# Reshaping a minibinder for a PadR family regulator

The target is a PadR family transcriptional regulator from Nonomuraea.

Target sequence: MSLRIALLGLLEAKGPASGYDLAKSFARSLNHVWQAGHTQIYPELVKMDRDGLVEVQSEGARGRKIYAVTPEGHDLLHLWLNDHQPSVTPRSEIALQAFLAPLLDRSEAVDVLERIRKGFQERLDVLQCYPDPDNKPDFGGFALKLGLAQARAGIAWADECLAELRSREIKRPGQRPEA

Starting minibinder: SLNFDEEEKEALKEFYRQAMFDYIKDNFGIDADPEKVDLADYFKNPIIRDELVKSFRKLAEKEGDDYVLDEFLAEL

The two are predicted to dock like this:
């Protein structure tokens, strides 16, 4: 479902385009928001054409198809943008690792949190290579701001947990409840 | 793995054709019009052919559509 919405959105924002143009957009402009490769994009465009959400506007001599959004595709996109309520608490493997961290020894928990922090730092580094969203409000500005905020919050959270783990003292040596 | 019908496979072959022309442009400096030039002519050069097959085999293995790439190459 969400891949159809992303394809409809790209076609509406940038105009009619080939599957190759759309694949390039996912690899460059949308990679930080929605990842999709050619094995997902091209079959989806075929299905969207069958379903009447897009149409082949033109076709090159060697079979290059240019897709355009139909009125039905436009209506679906705008219903989704206006009415769909995404979960603000999606499933997260990071949240699950954080919840289950008490199953680990201190050194193991530190290692897990440091790997998570490194992941958020790498994400932040990637996002900081994009143009400043405040200088040029265009497609992707709000999404980049969200990505930056999330990465920074993840680093801050990991640092807080690491500080707590590293400051703990063993109050009763060897004393653990045995099941 | 991935299971595409015939129309979907034909669409994916168009991806490979366009991507190979981009690769040739970026790596061999030949900016040919994909709508006018036959990709098969470049496959006659063993250096270009081997580099294209090697690079796109890696991509197809990663994406899981090796059999579509194989069909595309056989048609050249």
């Amino acid at each position: 479902m969400s891949l159809r919405i992303a394809l409809l959105g790209l076609l509406e924002a940038k105009g009619p385009a080939s599957g190759y143009d759309l694949a390039k957009s996912f690899a460059r402009s949308l990679n930080h928001v929605w990842q999709a490769g050619h094995t997902q994009i091209y079959p989806e465009l075929v299905k969207m054409d069958r379903d009447g959400l897009v149409e082949v506007q033109s076709e090159g001599a060697r079979g290059r198809k240019i897709y355009a959004v139909t009125p039905e595709g436009h209506d679906l996109l705008h219903l989704w943008l206006n009415d769909h309520q995404p979960s603000v608490t999606p499933r997260s493997e990071i949240a699950l690792q954080a919840f289950l961290a008490p199953l680990l020894d201190r050194s193991e928990a530190v290692d897990v949190l440091e790997r998570i922090r490194k992941g958020f730092q790498e994400r932040l580094d990637v996002l900081q290579c994009y143009p400043d969203p405040d200088n040029k409000p265009d497609f992707g500005g709000f999404a980049l701001k969200l990505g930056l905020a999330q990465a920074r919050a993840g680093i801050a959270w990991a640092d807080e947990c690491l500080a707590e783990l590293r400051s703990r003292e063993i109050k009763r040596p060897g004393q653990r409840p045995e099941a | 793995s991935l299971n595409f019908d015939e129309e979907e496979k034909e669409a994916l072959k168009e991806f490979y054709r366009q991507a190979m022309f981009d690769y040739i442009k970026d790596n061999f400096g030949i900016d040919a019009d994909p709508e006018k030039v036959d990709l098969a002519d470049y496959f006659k050069n063993p250096i270009i052919r081997d580099e294209l097959v090697k690079s796109f085999r890696k991509l197809a293995e990663k994406e899981g559509d090796d059999y579509v790439l194989d069909e595309f190459l056989a048609e050249l």

Every structure and binding outcome here is a computed prediction, with no experiment behind it.

## The first helix and neighboring loops

The first mutant carries E14S, in the binder's first helix, where Glu14 rests against the target's Arg64. The predicted change in binding is a decrease, so the starting design remains the current lead. The mutant cannot be placed reliably on the target, leaving its contacts unknown. Serine gives up both reach and negative charge, and either could matter beside an arginine.

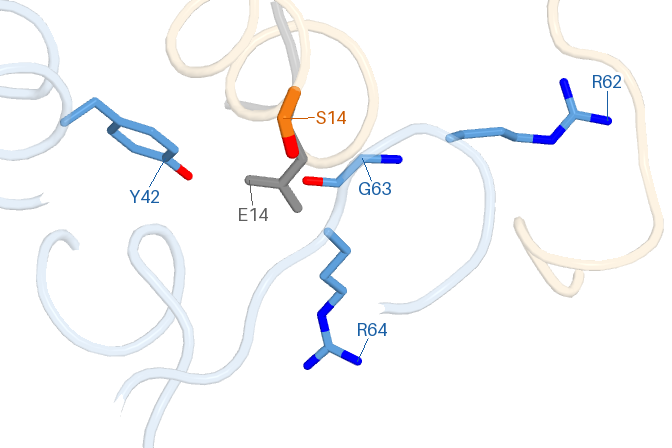
E14S, with the old side chain in gray, the new one in orange, and the target's Tyr42, Arg62, Gly63 and Arg64 in blue. The close-ups each come from a single predicted structure, whose polar contacts are dashed; some don't hold up in repeat predictions, and the text doesn't count them.

The next mutant combines E8W and V37Q. Glu8, in the binder's first helix, lies against the target's Pro43 and Val46 and forms a salt bridge with its Arg50, while Val37, in a binder loop, only grazes the target's Arg62. Binding after these swaps is predicted to be reduced, and both are dropped. No dependable bound structure emerges. Tryptophan may be too bulky for position 8, but its effect cannot be separated from that of the loop swap.

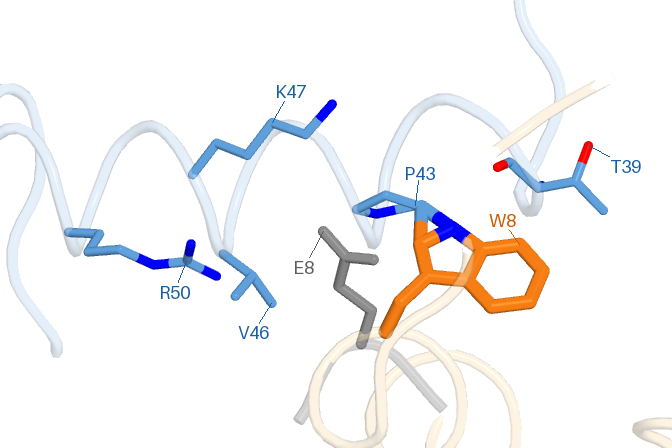
E8W beside the target's Pro43, Val46, Lys47 and Arg50.

F4N changes the loop leading into the first helix, where the binder's Phe4 sits against the target's Pro43. In predicted binding, this mutant underperforms the current lead. Its position on the target is uncertain. Aromatic rings pair well with the nonpolar ring of proline, and a small polar amide is probably a poor substitute.

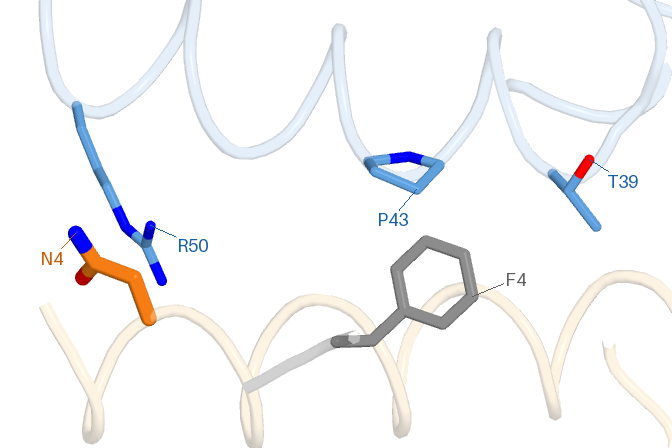
F4N overlaid on the earlier design's pose, with the target's Thr39, Pro43 and Arg50.

A11W puts the largest side chain on the first helix where the binder's Ala11 touches the target's Tyr42. The computed effect is a drop in binding, so alanine stays. There is no trustworthy pose to inspect, but crowding is a reasonable guess: where a methyl group already reaches the target, an indole ring may not fit.

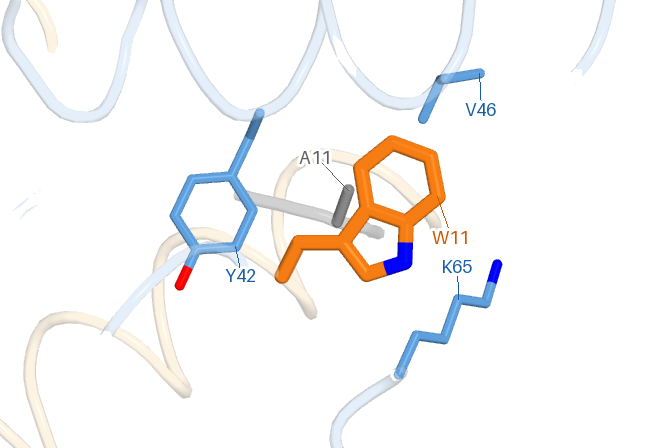
A11W near the target's Tyr42, Val46 and Lys65.

Farther along the same helix comes I24L. The binder's Ile24 has no consistent contact with the target. After the swap, modelled binding is greatly improved, and this mutant becomes the current lead. Leu24 makes no lasting contact either, so the contacts do not explain the gain. Leucine generally suits a helix better than isoleucine, which branches close to the backbone, and it may help the binder hold its shape.

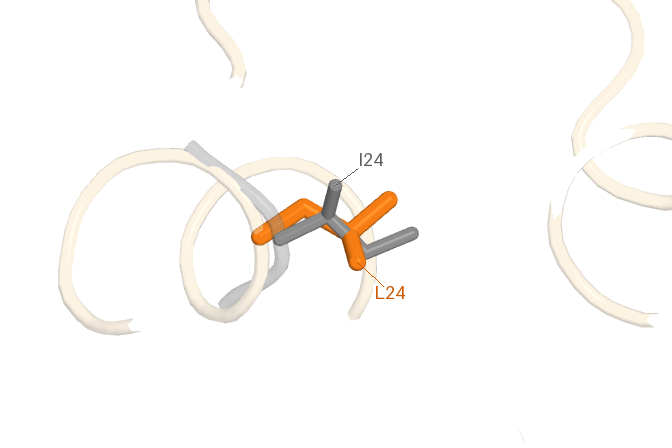
I24L on the binder, with no target residue close enough to be drawn.

## Facing the target's helix from His38 to Arg50

With Leu24 in place, L12I makes the opposite exchange elsewhere in the first helix. The binder's Leu12 nestles among the target's His38, Tyr42 and Pro43. This mutant's predicted binding parallels that of the current lead, and the swap is not kept. Ile12 touches Pro43 but no longer reaches the histidine or tyrosine. The position seems to tolerate a differently shaped hydrophobic side chain, even at the price of some contact.

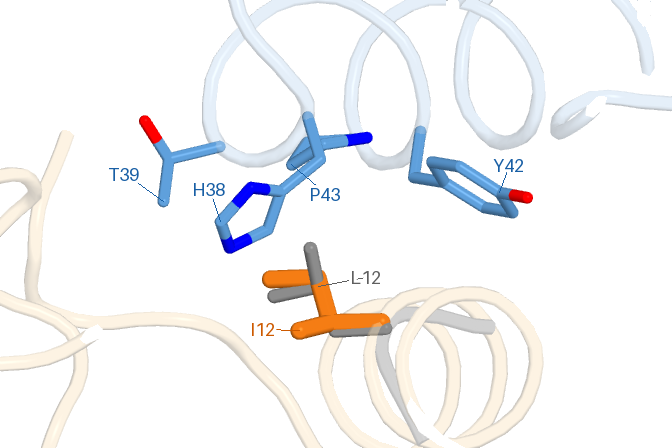
L12I among the target's His38, Thr39, Tyr42 and Pro43.

E8I and R17Y come together, both in the first helix. The binder's Glu8 meets the target's Pro43, Val46 and Arg50, and its Arg17 lies alongside the target's Arg62. The prediction shows essentially no change in binding, so the current lead stands.

Ile8 keeps the contacts with Pro43 and Val46 but loses the salt bridge, while Tyr17 still leans on Arg62. Elsewhere, the binder's Glu7 gains a salt bridge to the target's Lys65, and its Glu14 gains a hydrogen bond to the target's Tyr42. The binder's Ala11, Leu12 and Glu35 each lose some contact. Gains and losses may cancel, and at least in this pairing the salt bridge from position 8 looks dispensable.

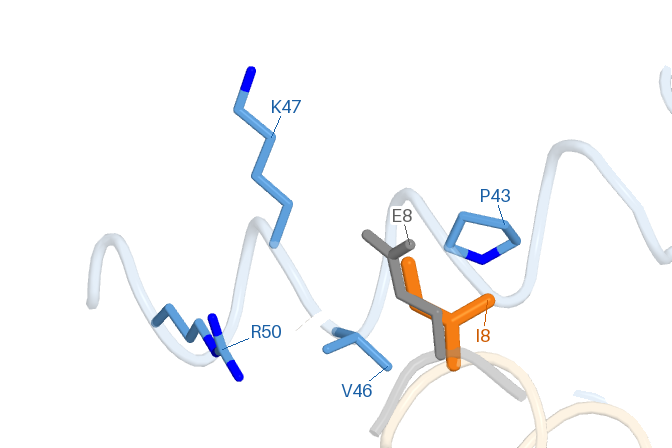
E8I beside the target's Pro43, Val46, Lys47 and Arg50.

Another double mutant pairs E8R with Y16K. It replaces the binder's Glu8, the partner of the target's Arg50, and its Tyr16, which touches and hydrogen-bonds to the target's His38. Binding is expected to be sharply reduced, and neither swap is carried forward. No convincing complex is found. Arginine at position 8 could be repelled by Arg50, and lysine removes the aromatic ring next to His38, but this mutant cannot apportion the blame.

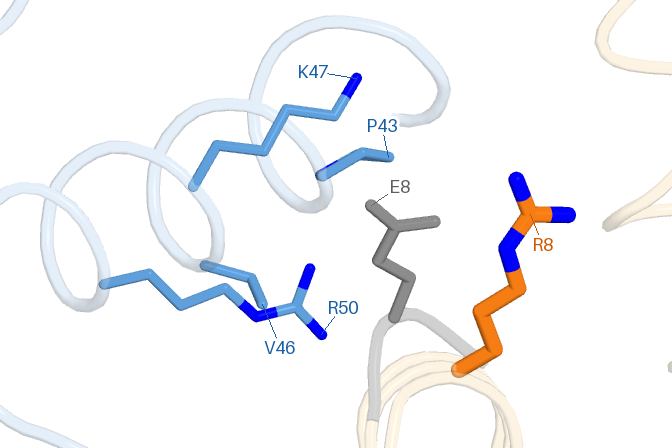
E8R overlaid on the earlier design's pose, with the target's Pro43, Val46, Lys47 and Arg50.

R17Q and L59Q place glutamine in separate helices. The binder's Arg17 contacts the target's Arg62, and Leu59, in the binder's third helix, rests on the target's His38. The mutant falls short of the current lead in computed binding and is set aside. Gln17 still reaches Arg62, but Gln59 only brushes His38. The binder's Glu35 also gives up contacts with the target's Arg62 backbone and Arg64, while settling against its Ala61. Weaker nonpolar packing at His38 is a plausible cause, though neither swap is tested alone.

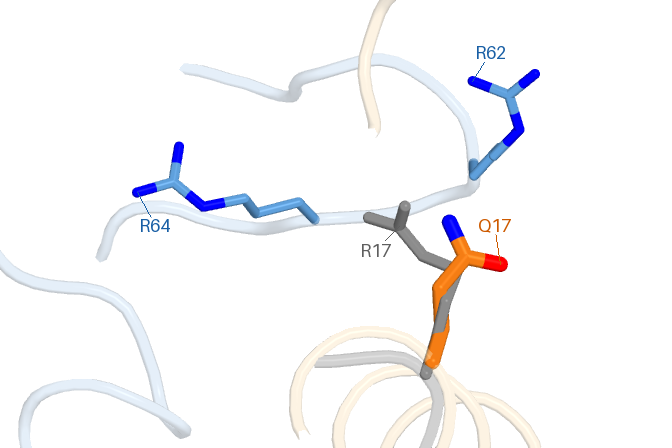
R17Q next to the target's Arg62 and Arg64.

L59F alone exchanges that same leucine, which contacts the target's His38, for an aromatic residue. The modelled change in binding is negligible, and Leu59 stays. Phe59 remains against His38, while the binder's Glu35 loses its hydrogen bond to the backbone of the target's Arg62. That bond therefore seems to matter little, and position 59 appears content with either of these nonpolar side chains.

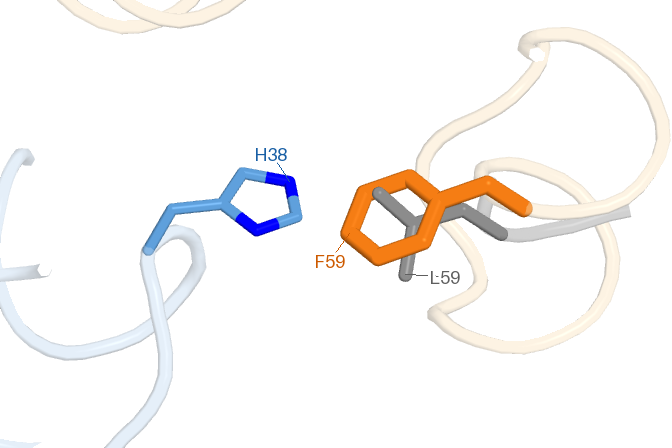
L59F with the target's His38.

## Around the target's Pro43 and Arg62

F4Q returns to the binder's opening loop and the phenylalanine that covers the target's Pro43. Predicted binding after this swap is much weaker, so Phe4 is retained. The mutant has no well-defined placement on the target. Glutamine is longer than the asparagine tried earlier, yet it also loses ground, suggesting that the site needs a broad nonpolar face more than it needs reach.

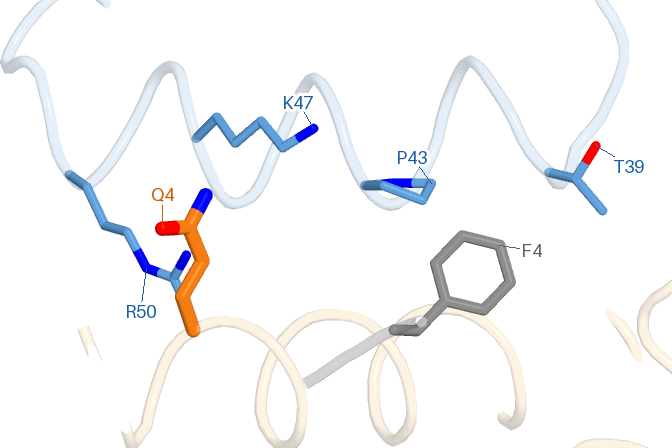
F4Q overlaid on the earlier design's pose, with the target's Thr39, Pro43, Lys47 and Arg50.

Next, E14D is paired with R17Y in the first helix. Beforehand, the binder's Glu14 touches the target's Arg64, and its Arg17 touches the target's Arg62. This mutant outperforms the current lead in predicted binding and takes its place, carrying both swaps forward with I24L.

Asp14 keeps the Arg64 contact and also touches and hydrogen-bonds to the target's Tyr42, while Tyr17 lies against Arg62. The binder's Phe15 gains a backbone hydrogen bond with Tyr42, and its Asp38 gains a salt bridge to Arg62. The binder's Ala11 loses touch with Tyr42, and its Glu35 rearranges its contacts.

Unlike serine, aspartate shortens position 14 while preserving its charge, and tyrosine removes a positive charge from beside an arginine. Both plausibly suit this basic patch. R17Y brought no net gain alongside E8I, which hints at a role for Asp14, but the credit belongs to the pair.

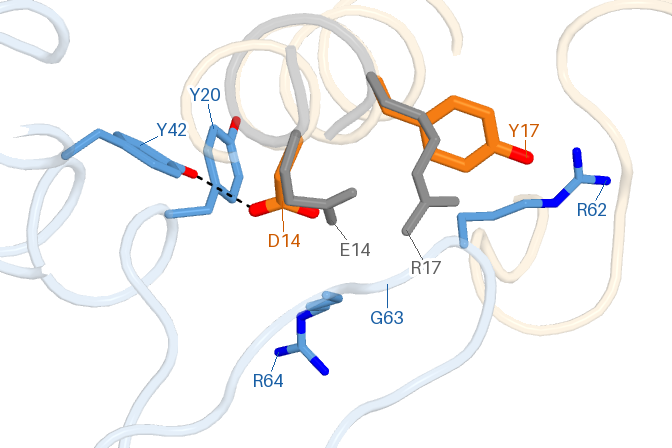
E14D and R17Y with the target's Tyr20, Tyr42, Arg62 and Arg64.

F4Y adds a hydroxyl to the binder's Phe4, which in the current lead touches the target's Thr39 and Pro43. The calculation gives no appreciable change in binding, and the swap is not adopted. Tyr4 holds on to Pro43, although both it and the binder's Leu2 lose contact with Thr39. Taken with the amide swaps, this suggests that a ring against the proline is what counts.

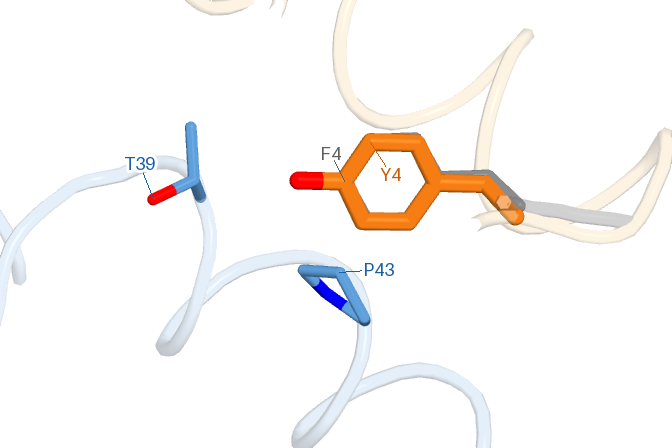
F4Y beside the target's Thr39 and Pro43.

E8R now appears on its own, reversing the charge of the binder glutamate that lies on the target's Pro43 and Val46 and pairs with its Arg50. Binding is predicted to fall steeply, so Glu8 stays. Arg8 still touches Pro43 and Val46, but the salt bridge is gone, as is the one from the binder's Asp5 to Arg50. The binder's Leu2 and Phe4 also lose the target's Thr39. Since uncharged isoleucine was tolerated here in a double mutant, repulsion from Arg50 is a likelier cause than the missing Glu8 bridge alone.

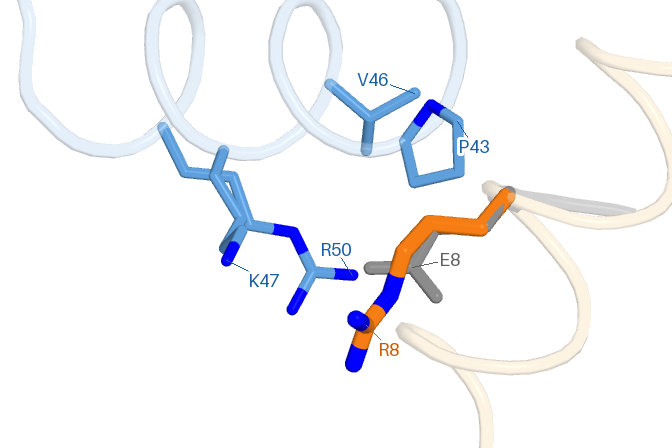
E8R near the target's Pro43, Val46, Lys47 and Arg50.

D41E lengthens an acidic side chain in the binder's second helix, where Asp41 makes no regular contact with the target. The mutant matches the current lead in expected binding and is not taken up. Glu41 does not engage the target either, so this mild swap probably leaves the interface undisturbed.

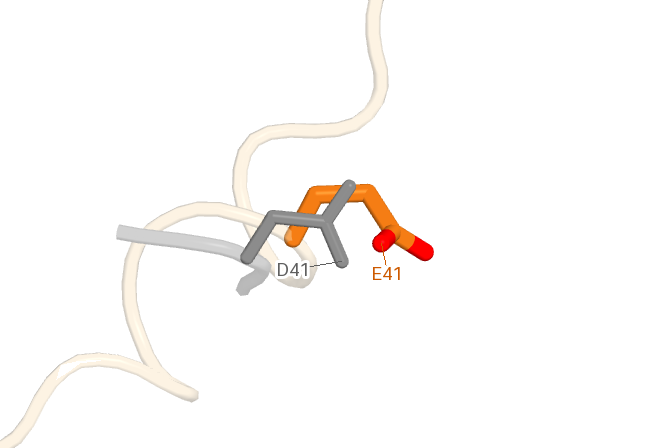
D41E on the binder, with no target residue near enough to show.

## The whole interface

The best design overall carries E14D, R17Y and I24L. Its predicted binding is far better than that of the starting design, and its interface is modelled with confidence.

Final minibinder: SLNFDEEEKEALKDFYYQAMFDYLKDNFGIDADPEKVDLADYFKNPIIRDELVKSFRKLAEKEGDDYVLDEFLAEL

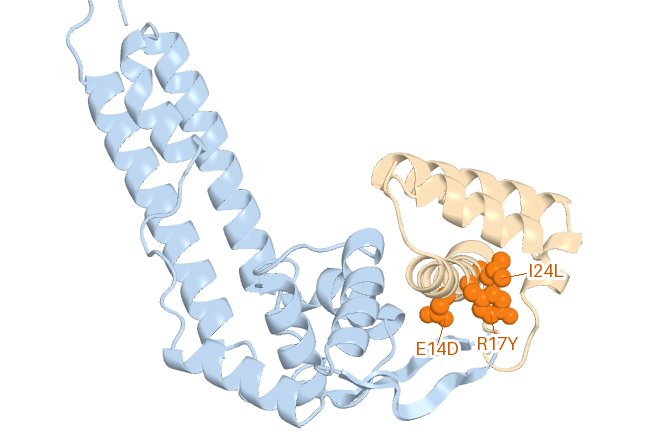
The final complex, with the target in pale blue, the binder in pale orange, and the side chains changed by E14D, R17Y and I24L as orange spheres.

The predictions favor a binder whose first helix and opening loop lay nonpolar side chains over the target's His38, Tyr42 and Pro43. On the binder, that means an aromatic ring at position 4, leucine or isoleucine at 12, and support from leucine or phenylalanine at 59 in the third helix. The binder's Phe15, Tyr16 and Asp22 also engage the target around Tyr20 and His38, though none is tested alone. Away from the contact surface, leucine is strongly preferred to isoleucine at binder position 24.

Around this center, the target's arginines favor acidic partners. The binder's Asp5, Glu7 and Glu8 face Arg50, its Glu35 and Asp38 face Arg64 and Arg62, and its Asp14 and Tyr17 do well together beside that same patch. The predictions argue against a positive charge at binder position 8, polar amides at 4, tryptophan at 11 and serine at 14. Tryptophan at 8, lysine at 16 and glutamine at 17, 37 or 59 also deserve caution, although the evidence against them comes only from double mutants.